The target is a GIY-YIG nuclease family protein.

Target sequence: MVYYVYILQCSDNSLYTGITTDLKRRISEHNHSEKGAKYTKIRRPVRLVYNEEHTDRSSASKREYEIKKLSRSEKLKIIKRRVDEI

Starting nanobody binder, numbered sequentially along the chain: QLQLVESGGGLVQAGGSLRLSCTASGFAQAMGWFRQGPGKEREFVASIIFVDDKAYYADSVKGRFTISRDNAKNTLYLQMNSLKSEDTAVYYCAAKQPGYNRSTGRILYWGKGTRVTVSS

This is the structural model for those sequences.
Amino acid sequence: MVYYVYILQCSDNSLYTGITTDLKRRISEHNHSEKGAKYTKIRRPVRLVYNEEHTDRSSASKREYEIKKLSRSEKLKIIKRRVDEI
Amino acid sequence: QLQLVESGGGLVQAGGSLRLSCTASGFAQAMGWFRQGPGKEREFVASIIFVDDKAYYADSVKGRFTISRDNAKNTLYLQMNSLKSEDTAVYYCAAKQPGYNRSTGRILYWGKGTRVTVSS
């Protein structure tokens, strides 16, 4: 089973990090459903700006924790990487 | 695995125009175009970052080439105007998925390329 660690950009330009097994369903929930997160419900619309795949929940949870500790500047560096940057 | 399919290459007269397309099979954080001319190293042409739609261009193509995308169709475009013989190359679509892909070990995905030949 694939776990996605993802970052959303909210309407106020804040960044939200989460985990899911189904990106399309989860993003739809964030934008349209009562199943969305409290943080994102009041900051709609939100859009996917980053994800990465993990093969198990443990590694995904560790990575989510790491990303949440990053400064905004550090998060933007991974979100805004150009194809010509290594 | 992310797949990229280029189209739109061909033979064109100097001063002419071509539009390249690249269709992606899935989500990408950024996409762009590179090219490799005869006897030359592959070089950057243009890129676009999805989060802010900011475009970047090599100096050699600024003002002549325009990168754009249609998110609904998962398609990247390169409009090439005022073509010169120096633009003759194989053009490659490239995409960067967010983060490191732990399943494939890849950061950057490439299409097979489409050939552009500019005749004088």

All structures and binding effects described here are computed predictions, not laboratory measurements.

## Design 1: I49Y/V51Q

The binder's Ile49 rests against target Lys80 and Arg82, and its Val51 against target Val49, Ile79 and Lys80. What happens when both become larger and more polar?

Result: The pair ranks worse than the start. No reliable pose emerges, but these sites may prefer compact, nonpolar side chains.

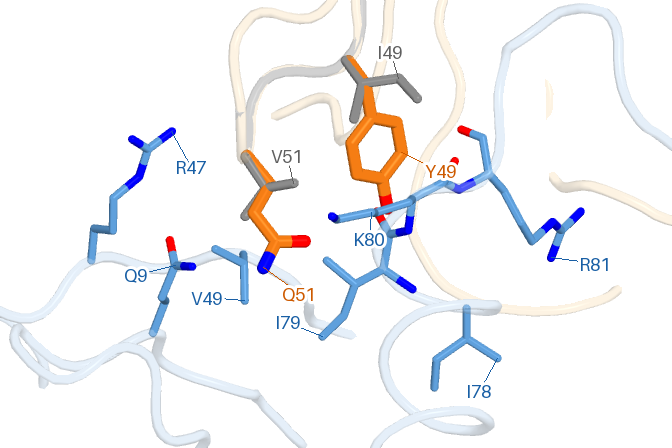
I49Y/V51Q overlaid on the earlier pose near target Val49, Ile79 and Lys80, with old side chains gray, new ones orange and target residues blue. Dashes in these pictures mark polar contacts in a single prediction; a bond that most other predictions lack is treated as absent in the text.

## Design 2: I49H/D52S

Binder Ile49 touches target Lys80 and Arg82, while binder Asp52 forms a salt bridge with that lysine. Can histidine and serine take over?

Result: These swaps are expected to hurt, and the binder's placement becomes uncertain. Serine cannot supply the negative charge, which may account for part of the loss.

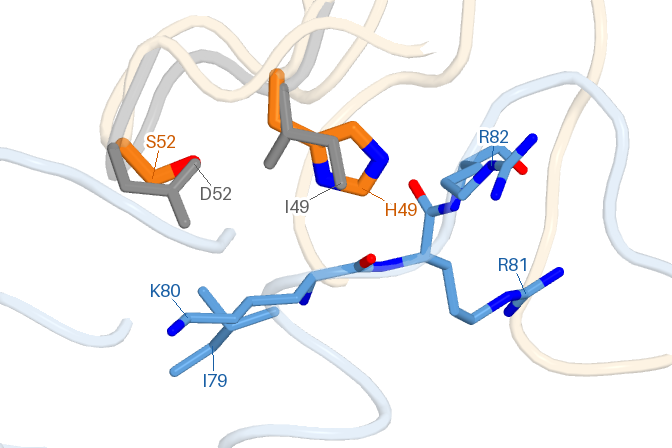
I49H/D52S overlaid on the earlier pose beside target Lys80 and Arg82.

## Design 3: F27I/V51I

Binder Phe27 leans on target Leu48, and binder Val51 on target Val49, Ile79 and Lys80. How does isoleucine fare in both places?

Result: Binding is predicted to diminish, with no dependable pose. Both sites stay hydrophobic, so shape probably matters at one or both.

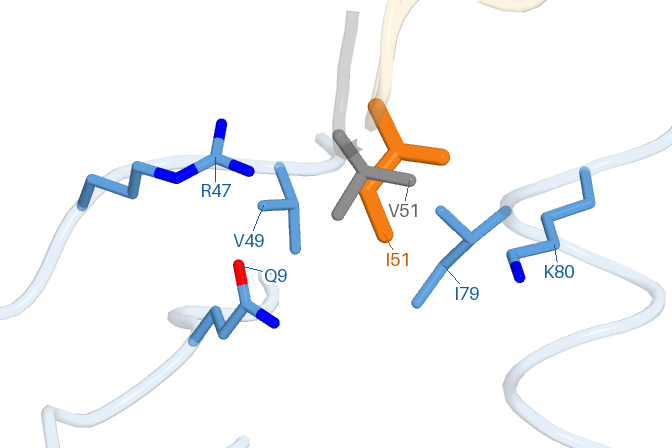
V51I among target Gln9, Val49, Ile79 and Lys80.

## Design 4: I49Y/F50L

Binder Ile49 contacts target Lys80 and Arg82, whereas its neighbor Phe50 only grazes target Arg47. What if the first gains a ring and the second loses one?

Result: This design ranks worse and cannot be placed with confidence. Both designs carrying Tyr49 fall behind, hinting at crowding, though neither tests it alone.

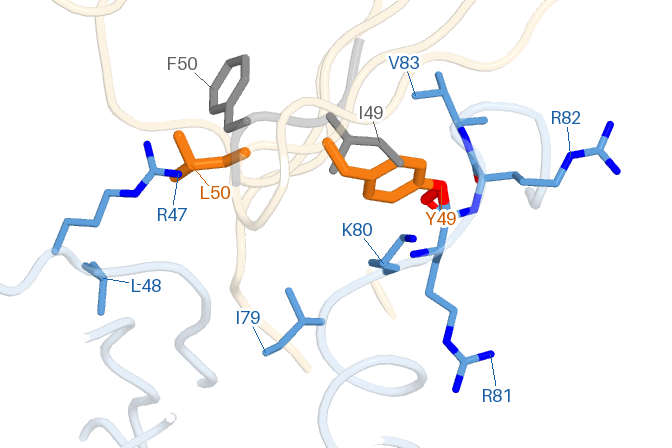
I49Y/F50L near target Arg47, Lys80 and Arg82.

## Design 5: F27L/Y56D

The binder's Phe27 and Tyr56 lie against target Leu48 and Arg82, respectively. Would leucine and a negatively charged aspartate suit those partners?

Result: The change is expected to hurt. Losing two broad aromatic surfaces could cost packing, but there is no trustworthy pose to check.

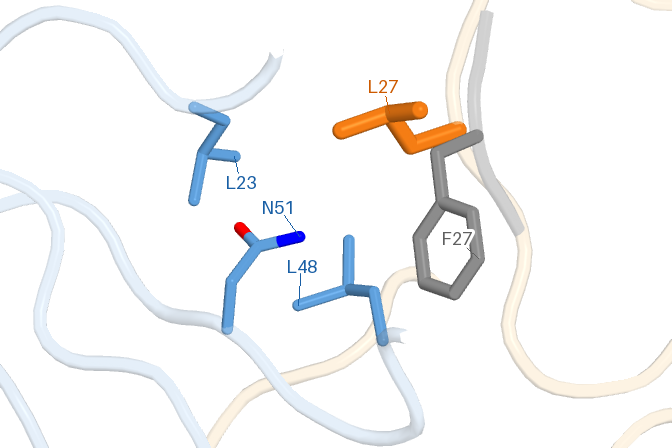
F27L overlaid on the earlier pose near target Leu23, Leu48 and Asn51.

## Design 6: Q29A/Y100I

Binder Gln29 hydrogen-bonds to the backbone of target Ile78 and Ile79, while binder Tyr100 brushes target Glu52. What do smaller, nonpolar replacements do?

Result: The ranking is about the same, so the start remains the running best. In a shifted pose, Ala29 grazes target Val83 and Ile100 meets target Arg82. Binder Val51 gains a backbone hydrogen bond to target Gln9, but binder Phe34 and Phe44 leave target Asp84. Gains and losses may cancel.

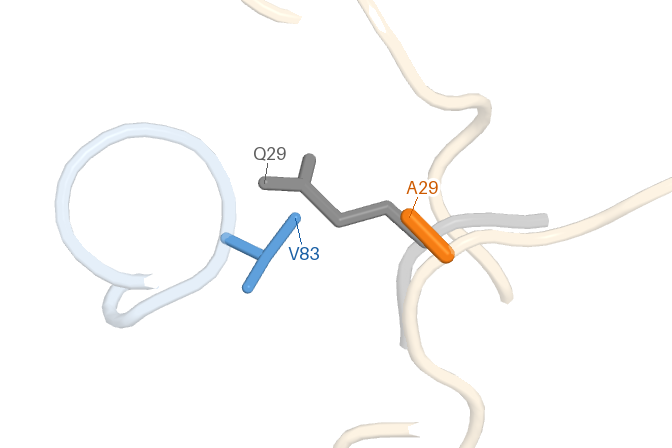
Q29A beside target Val83, with the old binder overlaid on the new pose.

## Design 7: M31W/S47E

Binder Met31 just reaches target Val83, and binder Ser47 skims target Arg82, Val83 and Asp84. Is there room for tryptophan and glutamate?

Result: Together they are predicted to diminish binding, and no clear pose forms. Tryptophan may be too bulky, or target Asp84 may repel the glutamate.

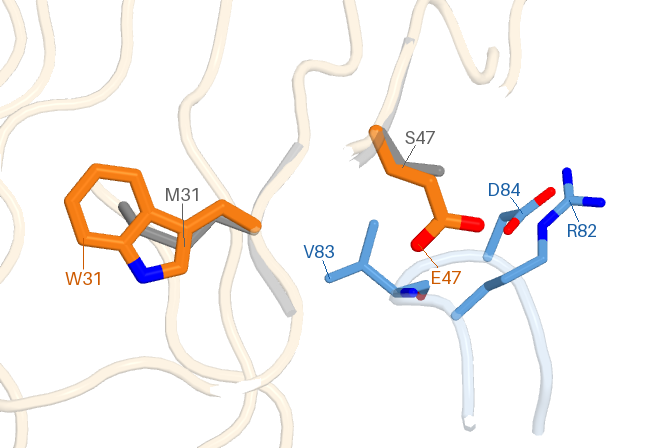
M31W/S47E overlaid on the earlier pose by target Arg82, Val83 and Asp84.

## Design 8: F50Y/L108V

Binder Phe50 lightly touches target Arg47, and binder Leu108 sits against target Val83. What comes of adding a hydroxyl to one and shortening the other?

Result: The pair ranks worse, with its placement unresolved. Valine may fall short of the target, although the tyrosine could also contribute.

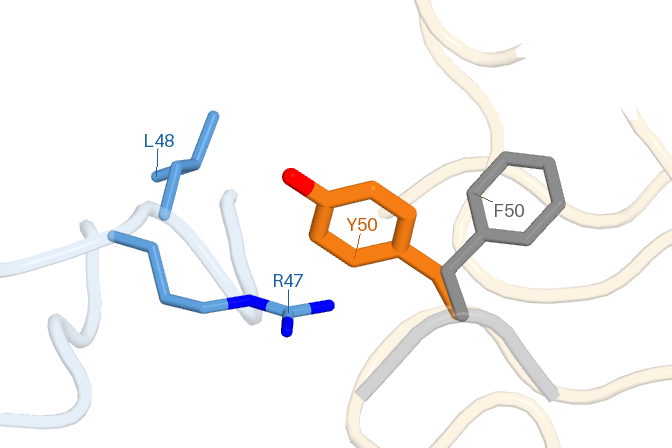
F50Y overlaid on the earlier pose near target Arg47 and Leu48.

## Design 9: Q29G/Q97P

Binder Gln29 hydrogen-bonds to the target backbone at Ile78 and Ile79, while binder Gln97 has no lasting contact. How do flexible glycine and rigid proline compare?

Result: This design ranks better and becomes the running best. Neither new residue holds a target contact. Elsewhere, binder Phe27 reaches target Ile27, binder Ser47 hydrogen-bonds to target Val83's backbone, and binder Val51's backbone bonds to target Gln9. Binder Pro98 loses its packing against target Tyr50 and Asn51. The benefit may come from reshaped loops, and neither swap can claim it alone.

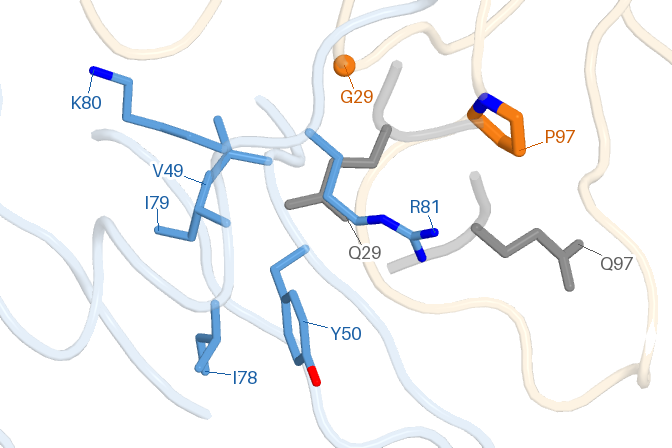
Q29G/Q97P with target Val49, Tyr50, Ile78 and Ile79.

## Design 10: V51L/Y56W

Binder Val51 now nestles among target Val49, Leu76, Ile79 and Lys80, and binder Tyr56 lies on target Arg82. What if both grow?

Result: The larger pair is expected to hurt relative to Design 9. No convincing pose appears, perhaps because valine already fills its hydrophobic site.

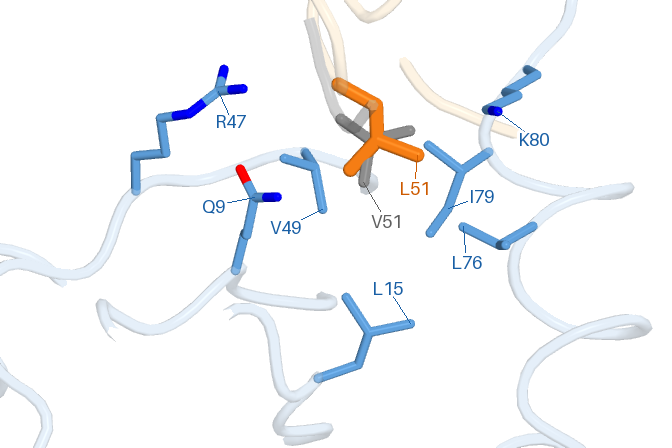
V51L among target Val49, Leu76, Ile79 and Lys80.

## Design 11: A28V

Binder Ala28 makes only glancing contact with target Arg47. What does a branched valine change?

Result: This single swap is predicted to boost binding and joins Q29G/Q97P in the running best. The pose shifts, and Val28's backbone hydrogen-bonds to target Arg47. Binder Phe27 gains target Lys24, while binder Phe34 trades target Val83 and Asp84 for Ile86. Valine favors an extended backbone, so it may help by positioning the loop.

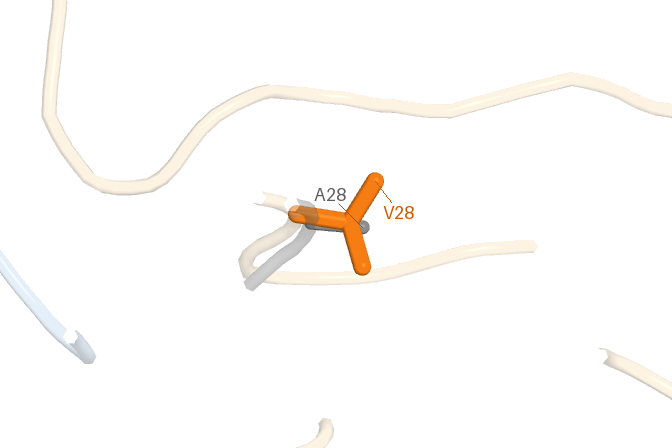
A28V in close-up, with no target residue near enough to draw.

## Design 12: F50W/P98I

Binder Phe50 now packs against target Arg47 and bonds to it through the backbone. Binder Pro98 covers target Leu48 and Val49, with a backbone hydrogen bond to target Asn51. Do tryptophan and isoleucine fit?

Result: The design ranks worse than Design 11. Both new residues keep the packing, but both hydrogen bonds disappear. Removing proline's constraint on the loop is one possible cause.

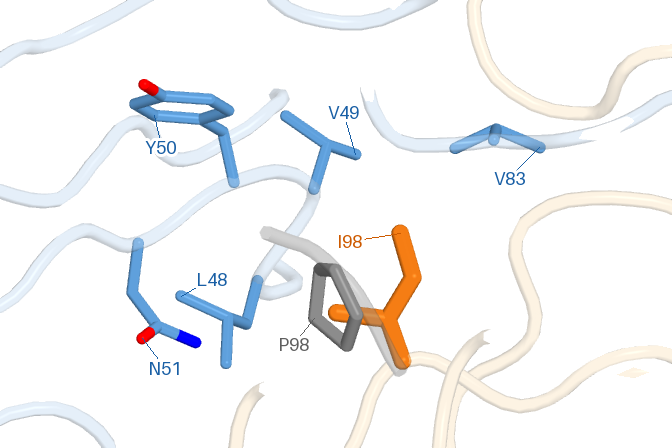
P98I beside target Leu48, Val49 and Asn51.

## Design 13: G29L/P97V

The binder's Gly29 and Pro97 each graze target Val83. How do two branched hydrophobic residues do here?

Result: Predicted binding diminishes sharply. Leu29 presses against target Val49 and Val83, while Val97 finds no stable partner. The pose moves, separating binder Phe27 from target Lys24 and binder Phe34 from target Ile86. Leucine may act as a wedge, or the loop may need its proline.

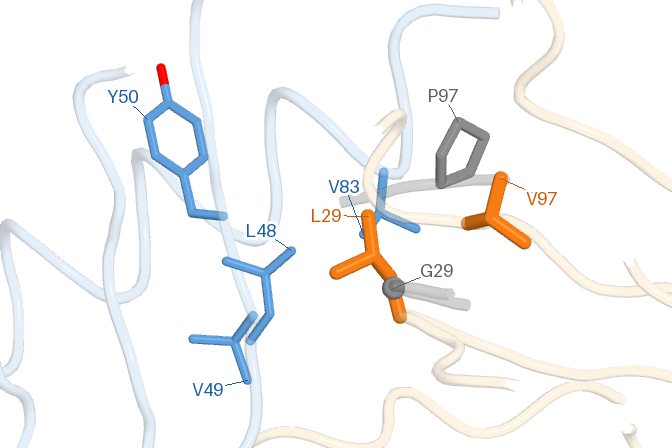
G29L/P97V near target Val49, Tyr50 and Val83.

## Design 14: G29A/I107P

Binder Gly29 scarcely reaches target Val83, and binder Ile107 has no consistent target contact. What follows from an added methyl group and another proline?

Result: The pair is expected to help and is carried forward. Ala29 only brushes target Val49 and Val83, and Pro107 holds no contact. However, binder Lys96 and Arg106 gain hydrogen bonds to the target backbone at Arg82 and Ile79, respectively, and binder Tyr100 settles against target Arg81. Some contacts are lost, but the swaps may steady the loops in a more useful shape.

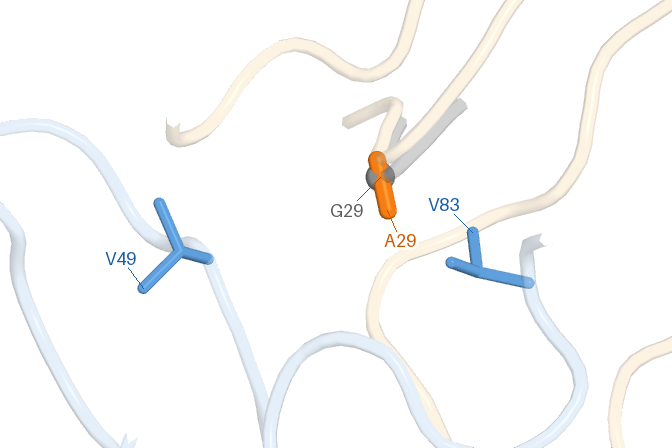
G29A beside target Val49 and Val83.

## Design 15: V51Q/K96H

Binder Val51 sits among target Val49, Leu76, Ile79 and Lys80. Binder Lys96 bonds to target Arg82's backbone and lies along target Val83 and Ile86. Can glutamine and histidine fill these roles?

Result: This ranks far worse than Design 14. Gln51 adds hydrogen bonds to target Gln9 and Arg47 but loses target Val49 and Lys80. His96 keeps the backbone bond but loses target Ile86, and the pose shifts. The extra hydrogen bonds probably cannot repay the disrupted hydrophobic packing.

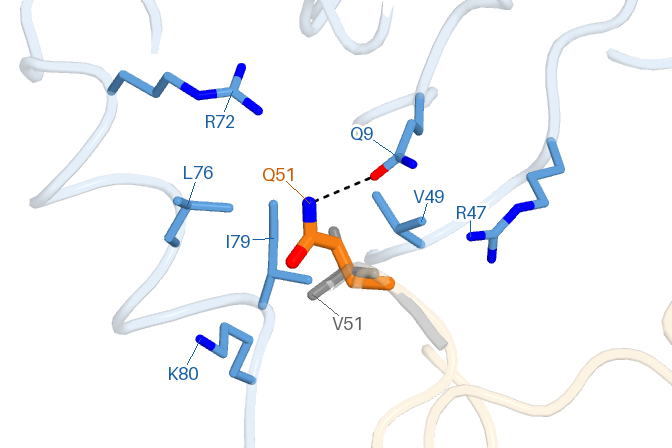
V51Q among target Gln9, Arg47, Leu76 and Ile79.

## Design 16: F50W

Binder Phe50 holds target Arg47 through packing and a backbone hydrogen bond. What does tryptophan do on its own?

Result: The ranking is essentially unchanged, and the swap is not kept. Trp50 only skims target Gln9 and Arg47, while binder Phe27 picks up that arginine, perhaps compensating. This points to P98I as the likelier problem in Design 12, although the backgrounds differ.

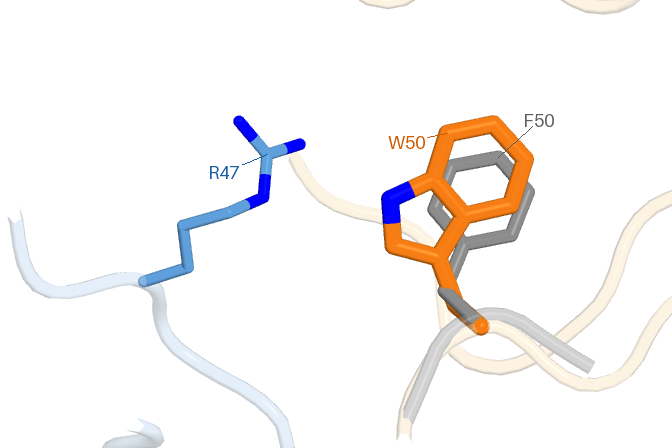
F50W next to target Arg47.

## What this target wants

The overall best is Design 14, which carries A28V/Q29A/Q97P/I107P. It ranks far better than the start and has a confidently predicted interface.

Final sequence: QLQLVESGGGLVQAGGSLRLSCTASGFVAAMGWFRQGPGKEREFVASIIFVDDKAYYADSVKGRFTISRDNAKNTLYLQMNSLKSEDTAVYYCAAKPPGYNRSTGRPLYWGKGTRVTVSS

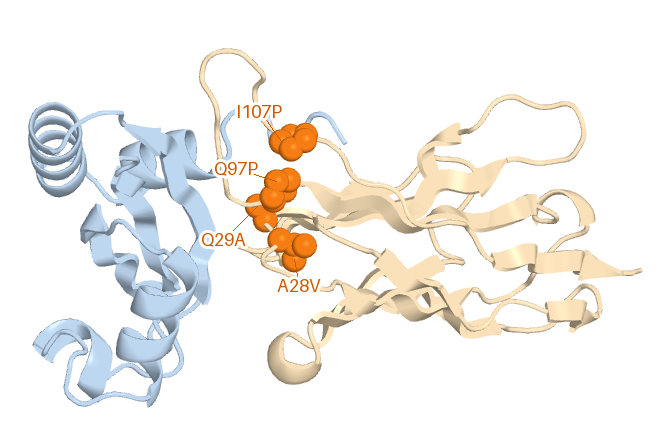
The final complex, with the target pale blue, the binder pale orange and side chains that differ from the start as orange spheres.

The predictions favor compact hydrophobic residues at binder positions 49 and 51. Val51 fits among target Val49, Leu76, Ile79 and Lys80, and Ile49 meets target Lys80, Val83 and Asp84. Larger nonpolar groups extend the interface: binder Phe27 covers target Lys24, Ile27 and Leu48, while binder Phe34 and Leu108 share target Ile86. Binder position 50, beside target Arg47, accepts phenylalanine or tryptophan.

The favored polar contacts are binder Asp52's salt bridge with target Lys80 and hydrogen bonds from binder Lys96, Tyr100 and Arg106 to the target backbone. Loop shape also seems to matter, with the predictions preferring a binder that has valine at 28, a small residue at 29, and prolines at 97, 98 and 107.

They disfavor designs with bulk at 29, aromatic rings at 49, larger or polar residues at 51, or no ring at 27. Because most swaps come in pairs, these single-position preferences remain inferences.